Interface edits in a minibinder against a histidine phosphatase family protein

Target, a histidine phosphatase family protein from Actinomycetota: MSEVPEGHKLYLARHGETDDNREPIRVQGFSDPPLNDTGRRQARELAARVEPLGLRSLWSSDLRRARLTAEIVGARLGLAVTLDPRLREANRGRWEGRLFVDIARECPDRYAAWRRAGDSFRFPEGESLREQSERVCDCLEAIRATSALPALVVCHGGSIRVALSERDPRGLDAFHEFEIPNVAVVPL

Starting binder, 68 residues: MFYYQPISGERVKIYQELEEKYPDELVDKFIERLDERGEGITSEEEFRKLVEEVLKEIEDLAEAENKN

Predicted structure:
């Protein structure tokens, strides 16, 4: 059983699986796919894993996959969900809904830039990673300052990676160093 | 900072009540149906009507399972 370390004030969790997370993997940003059957099961398992933490509040991105994950957790823990769109995955613009393998083949230079990440990377017609980092970290600071703690924040792989990058001396150059599987729990 | 949760908070309360009464499989069907049919609803009246419809469907499924 994977244990989540106690004693932190914030815990970030990635939403449960959607069909776009299954191979072949499609880009999800502001696009709004729901959880699939596996994702709902994962959300129940997440609730069990975080129950010992004594959570006092529960927050989520307003995108359906995060919201549904958080609502399932909240039902098990007796916690209301507060939604905040600052917690969303990056707006991935023209990449939304496309297969990653197709992007790598059709746009190899932009895909390579994505694999490097960093302050200057911007999804075509979407957000930069810096822009996502600013809104996510602003939200997390507000949660830490104003909410009942410890808090669980259900969000996305990119949301968690930018939060972790801000604590890493390499900044956003570390973005891809963090492995964040569905329903991973990351103490902050 | 902006927070908007009136329909989301109500969904959590409903799910919690159903989990006390029904197995996970039926609660999952309720969640799925409410989410699929409720996309874009922002009116409390529309939401409550949909909840009643989906809840009746789940209650009917639960009765069928009890008789089998």
């Amino acid at each position: 059983m994977s244990e989540v370390p106690e004693g932190h004030k914030l815990y970030l969790a990635r939403h449960g699986e959607t069909d776009d997370n299954r191979e072949p993997i499609r880009v999800q940003g502001f696009s709004d796919p729901p959880l699939n059957d596996t994702g709902r099961r994962q959300a129940r398992e997440l609730a069990a894993r975080v129950e010992p933490l004594g959570l006092r509040s529960l927050w989520s991105s307003d995108l359906r996959r995060a919201r549904l994950t958080a609502e399932i957790v909240g039902a098990r823990l007796g916690l209301a969900v507060t939604l905040d769109p600052r917690l969303r995955e990056a707006n991935r613009g023209r990449w939304e809904g496309r297969l990653f393998v197709d992007i790598a083949r059709e746009c190899p230079d932009r895909y390579a830039a994505w694999r490097r990440a960093g302050d200057s990377f911007r999804f075509p017609e979407g957000e930069s990673l810096r822009e996502q980092s600013e809104r996510v970290c602003d939200c997390l600071e507000a949660i830490r300052a104003t909410s009942a703690l410890p808090a669980l924040v259900v969000c996305h792989g990119g949301s968690i990676r930018v939060a972790l990058s801000e604590r890493d001396p390499r900044g956003l150059d570390a973005f891809h160093e963090f492995e964040i599987p569905n329903v991973a729990v990351v103490p902050l | 900072m902006f927070y908007y949760q009136p329909i989301s908070g109500e969904r959590v309360k409903i799910y919690q009540e159903l989990e006390e009464k029904y197995p996970d499989e039926l609660v999952d069907k309720f969640i799925e149906r409410l989410d699929e049919r409720g996309e874009g609803i922002t009116s409390e009246e529309e939401f409550r009507k949909l909840v009643e419809e989906v809840l009746k469907e789940i209650e009917d499924l639960a009765e069928a399972e009890n008789k089998n």

The site is a mostly helical surface where target Arg40, Arg44, Arg64, Arg67 and Arg76 lie alongside Leu68, Glu71, Ile72 and Ala75. Binder helix 2 meets the arginines with acidic side chains and rests Ile31 on target Ile72. Helix 1 runs along target residues 71 to 76, and the binder's N-terminal loop reaches target Thr82. All structures and binding effects here are computed, not measured. Each mutant is built on and compared with the best design so far, the incumbent, and every edit is to the binder.

Mutant 1. With Ser8→Lys + Asp35→Ser + Glu36→Asp, binding is expected to increase over the starting design. The pose shifts, and Lys8 trades serine's hydrogen bond to target Glu71 for bonds to Thr82 and the Val81 backbone. Ser35 hydrogen-bonds to target Arg67 and Glu71, while Asp36 takes over the salt bridges that Asp35 made with target Arg64 and Arg67. No edit can be credited alone, and all are carried forward.

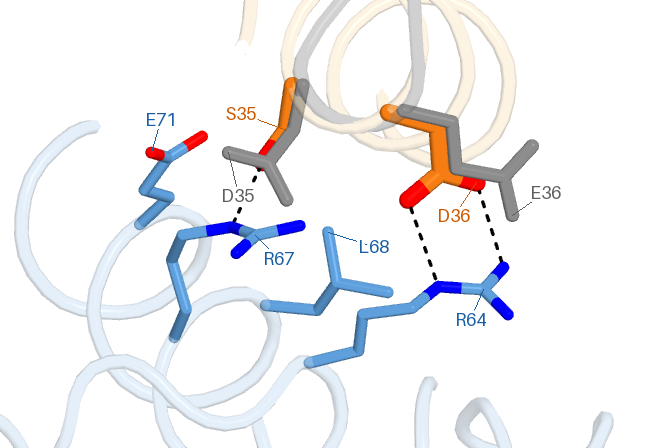
Asp35→Ser + Glu36→Asp beside target Arg64, Arg67, Leu68 and Glu71, with the old binder laid onto the new pose, old side chains gray, new ones orange and target residues blue. Throughout, dashed lines are the polar contacts of just the one model drawn; the discussion ignores those that don't recur across predictions.

Mutant 2. If Gly9→Asp is applied, binding is predicted to go up. Glycine makes no lasting contact and aspartate only grazes target Ala80, so the contacts explain little, although binder Ile31 gains packing on target Leu68. Replacing a flexible glycine may steady helix 1. The edit is kept.

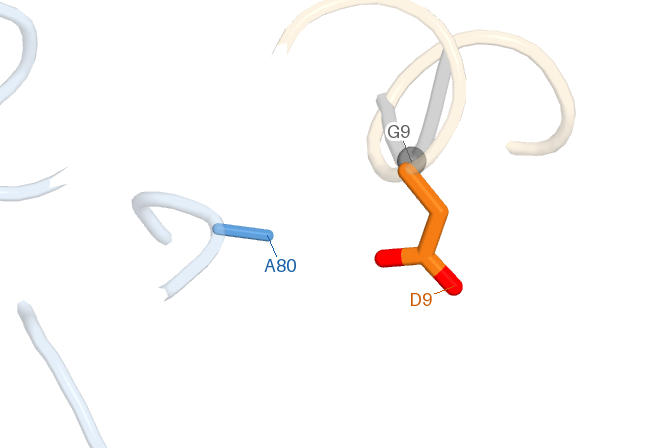
Gly9→Asp beside target Ala80.

Mutant 3. If Arg11→His + Asp28→Glu + Glu39→Lys is introduced, modelled binding weakens sharply. His11 loses arginine's salt bridge to target Glu71. Glu28 still pairs with target Arg44 but no longer with Arg76, and Lys39 brings a positive charge close to target Arg67. Any of these could contribute, and the incumbent stands.

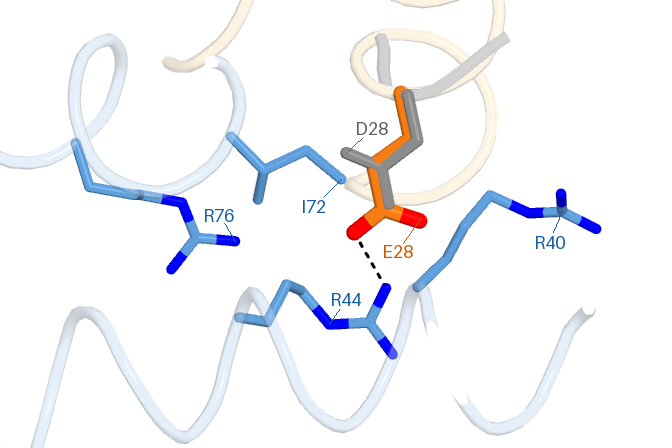
Asp28→Glu with target Arg40, Arg44, Ile72 and Arg76.

Mutant 4. Tyr3→Met + Tyr15→Trp + Ser35→Lys is predicted to leave the binder far less able to bind, and no reliable pose emerges. In the incumbent, Tyr15 hydrogen-bonds to target Glu71 and Ser35 to target Arg67. Tryptophan lacks tyrosine's hydroxyl and lysine could repel the arginine, but neither effect is isolated. The edits are dropped.

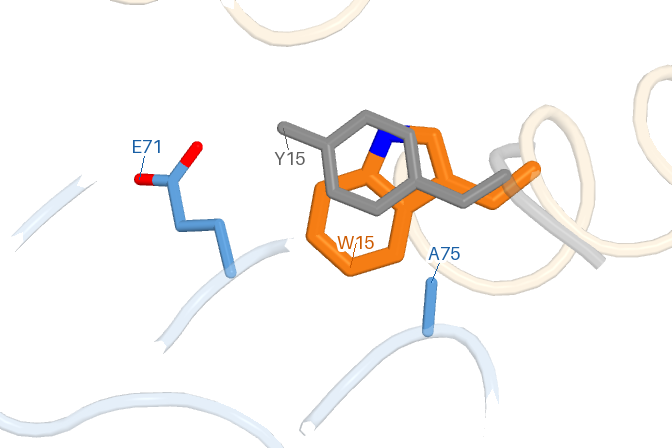
Tyr15→Trp, laid onto the incumbent's pose, with target Glu71 and Ala75.

Mutant 5. For Glu19→Val + Asp28→Val + Ile31→Asn, the computed binding outlook is strongly negative. The mutant cannot be placed with confidence, so its contacts are unknown. It removes acids that pair with target Arg44 and Arg76, and makes polar a side chain that lies against target Leu68 and Ile72. The incumbent is retained.

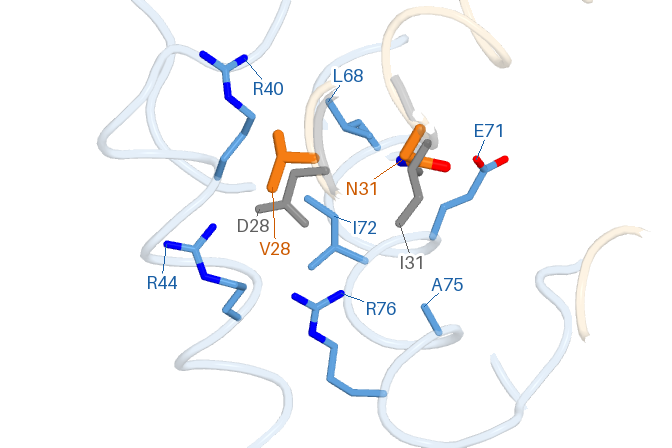
Asp28→Val + Ile31→Asn, laid onto the incumbent's pose, near target Arg44, Leu68, Ile72 and Arg76.

Mutant 6. With Glu59→Asp, predicted affinity stays about level with the incumbent's. Neither acid at this helix 3 position makes a persistent target contact, which probably explains why shortening it matters little. The edit is not adopted.

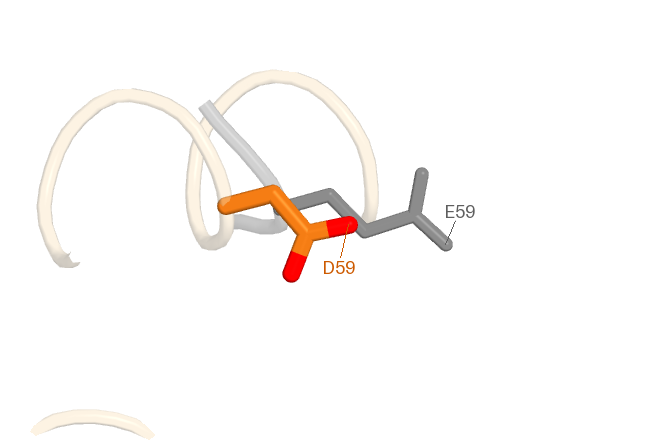
Glu59→Asp, with no target residue near enough to draw.

Mutant 7. With Gln16→Glu + Asp24→Ile + Glu32→Asn, binding is expected to decrease greatly, and the pose is unresolved. The incumbent's Gln16 hydrogen-bonds to the backbone of target Ala75, its Asp24 pairs with target Arg44 and Arg76, and its Glu32 with target Arg40. Losing the helix 2 acids is a plausible cause, though the effects cannot be separated. None of the edits is kept.

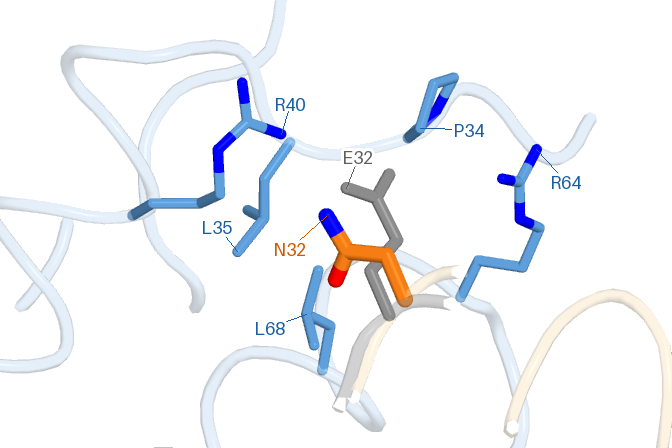
Glu32→Asn, laid onto the incumbent's pose, near target Arg40, Arg64 and Leu68.

Mutant 8. If Asp28→Asn is applied, binding is predicted to go down steeply, with no dependable pose. Asp28 lies against target Arg40 and Ile72 and forms salt bridges with Arg44 and Arg76. Asparagine is nearly the same size but neutral, which suggests that the charge matters here. Asp28 stays.

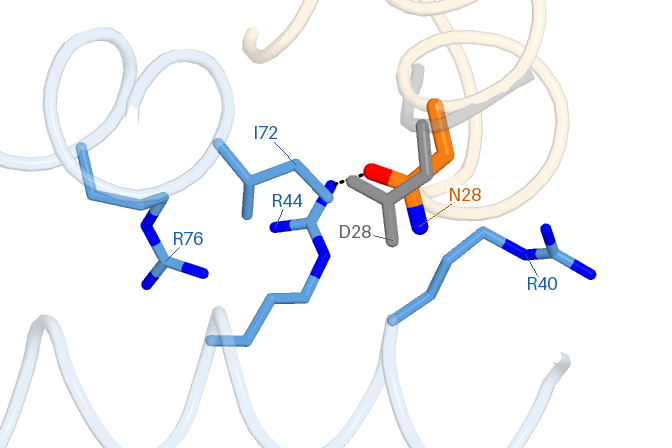
Asp28→Asn with target Arg40, Arg44, Ile72 and Arg76.

Mutant 9. If Val12→Ser is introduced, modelled binding weakens. Valine sits against the target loop at Gly78 and Ala80, whereas serine only brushes Gly78. Hydrogen bonds from binder Lys8, Tyr15 and Gln16 also disappear, so valine's nonpolar bulk may help seat helix 1. The incumbent is unchanged.

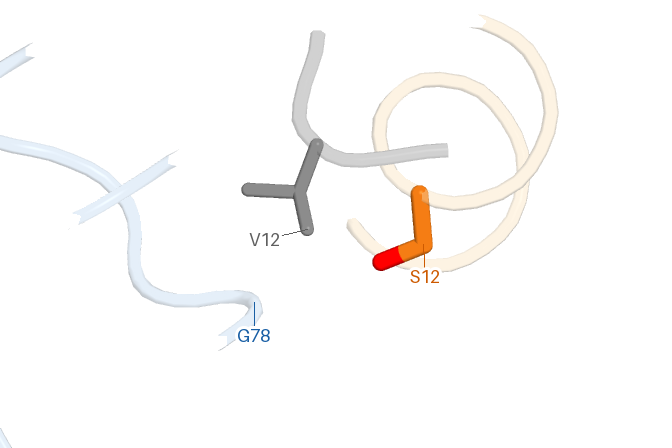
Val12→Ser beside target Gly78, with the old binder laid onto the new pose.

Mutant 10. Ile31→Asn is predicted to leave the binder much less able to bind, and yields no trustworthy pose. Isoleucine nestles against target Leu68, Glu71 and Ile72, a largely nonpolar patch where an amide would probably be costly to bury. This edit alone could account for the result of mutant 5, though the other edits there may also harm. Ile31 stays.

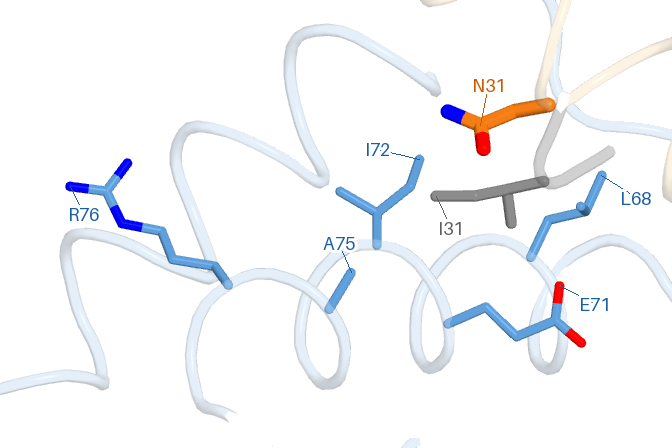
Ile31→Asn near target Leu68, Glu71, Ile72 and Ala75.

Mutant 11. For Lys8→Tyr, the computed binding outlook is negative. Tyrosine lies against target Glu71, Ala80 and Val81 and hydrogen-bonds to Glu71, as the original serine did. However, lysine's bond to target Thr82 is lost, and binder Ile31 leaves target Leu68. Reaching the strand at Thr82 may be worth more than the added packing, and Lys8 is retained.

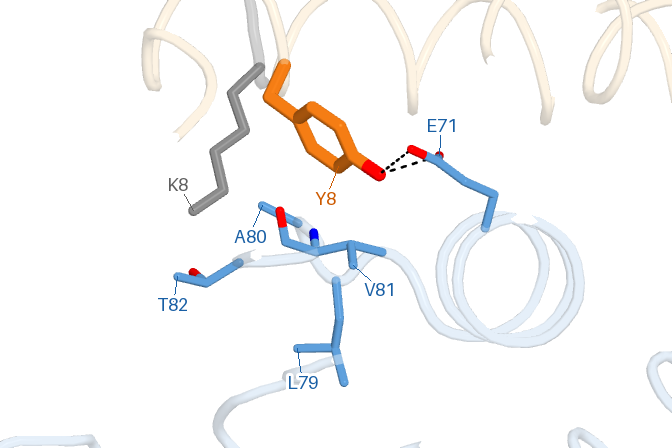
Lys8→Tyr near target Glu71, Ala80, Val81 and Thr82.

Mutant 12. With Glu39→Leu, predicted affinity rises above the incumbent's. The loop glutamate hardly reaches target Arg67, whereas leucine packs against it, and binder Asp36 gains packing on target Arg64. An arginine offers hydrocarbon surface as well as charge, and covering it may be more useful than a poorly engaged acid. The edit is carried forward.

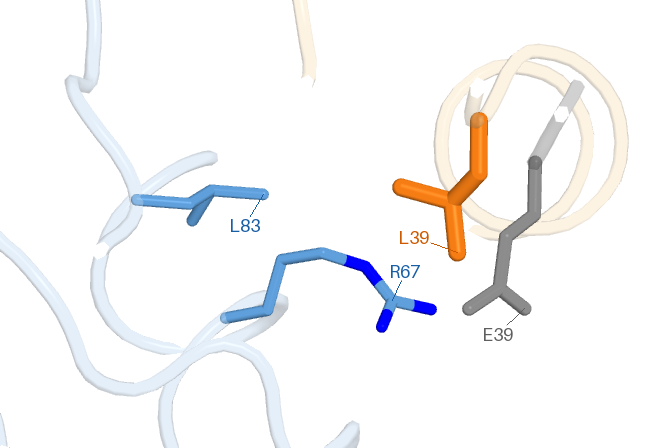
Glu39→Leu with target Arg67 and Leu83.

Mutant 13. With Tyr3→Trp + Gln16→Asn + Glu32→Met, binding is expected to decrease greatly. The pose shifts, and Trp3 loses tyrosine's contacts with target Glu71 and Leu83. Met32 touches target Arg40 and Leu68 but cannot make glutamate's salt bridges to Arg40 and Arg64, while binder position 16 remains marginal. Either loss could matter, and the incumbent stands.

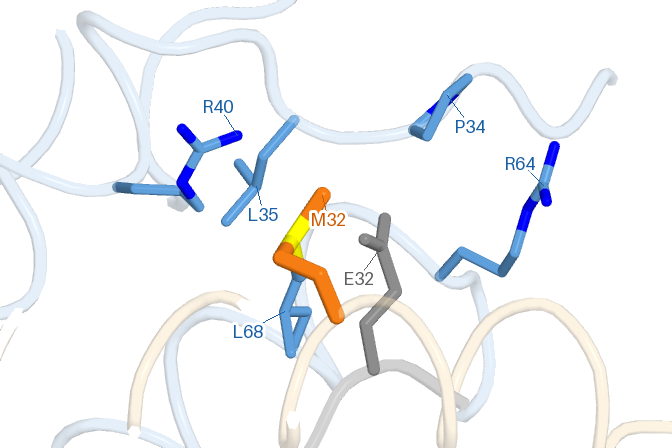
Glu32→Met near target Arg40, Arg64 and Leu68.

Mutant 14. If Ser35→Asn is applied, binding is predicted to go down sharply. Asparagine rests on target Glu71 without serine's hydrogen bond to Arg67, and binder Phe2 loses its packing on the target. The position may be too tight for an amide that lacks the original aspartate's favorable charge, and crowding would also fit the lysine in mutant 4. Ser35 stays.

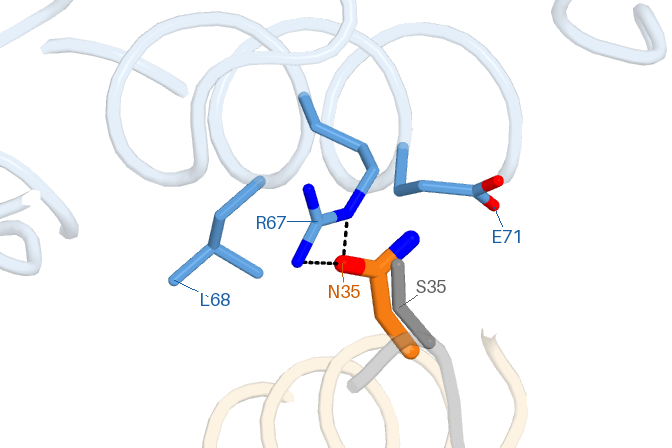
Ser35→Asn with target Arg67, Leu68 and Glu71.

Mutant 15. If Glu19→Leu is introduced, modelled binding improves. Leucine gives up the salt bridge to target Arg76 but lies against both Ala75 and Arg76. Binder Asp28 now pairs with that arginine and Gln16 regains its bond to the target backbone, although Phe2 loses packing. Nonpolar cover may suit this spot when another acid meets the charge; valine in mutant 5 is not a separate test. The edit is kept.

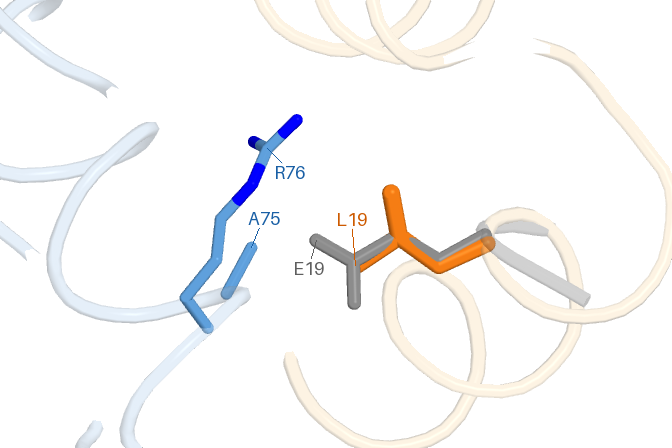
Glu19→Leu with target Ala75 and Arg76.

Mutant 16. Glu65→Ala is predicted to leave the binder about as able to bind as before. This helix 3 position holds no stable target contact with either side chain, consistent with the neutral result. The edit is not adopted.

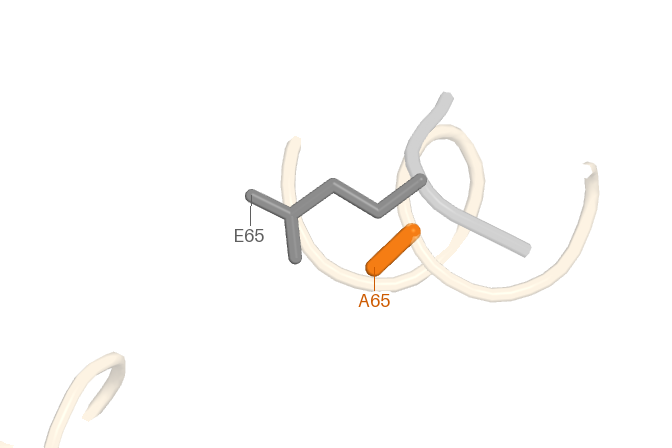
Glu65→Ala, with no target residue near enough to draw.

The best design is mutant 15, which carries Ser8→Lys + Gly9→Asp + Glu19→Leu + Asp35→Ser + Glu36→Asp + Glu39→Leu. It is predicted to bind far better than the starting design, and its modelled interface is confident.

Final binder: MFYYQPIKDERVKIYQELLEKYPDELVDKFIERLSDRGLGITSEEEFRKLVEEVLKEIEDLAEAENKN

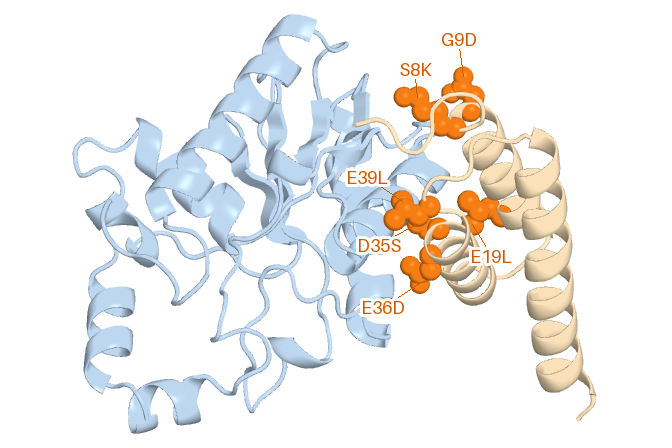
The final complex, with the target pale blue, the binder pale orange and side chains that differ from the start as orange spheres.

The predictions favor an acidic helix 2 with a hydrophobic center. Binder Asp24, Asp28, Glu32 and Asp36 meet the target's arginines, Ile31 rests on target Ile72, and a small Ser35 hydrogen-bonds to target Arg67 and Glu71. Single edits support Asp28, Ile31 and Ser35 most directly, while the evidence for the other acids comes from combined edits.

On helix 1, the predictions favor Lys8 reaching target Thr82, aspartate over glycine at position 9, and nonpolar Val12 against the target loop, with less certain support for Tyr15. Leucine is preferred to glutamate at binder positions 19 and 39, so not every target arginine needs another acid. The changes to avoid in the binder are neutralizing Asp28, making position 12 or 31 polar, placing tyrosine at 8 or asparagine at 35 and, more tentatively, adding positive charge near target Arg67.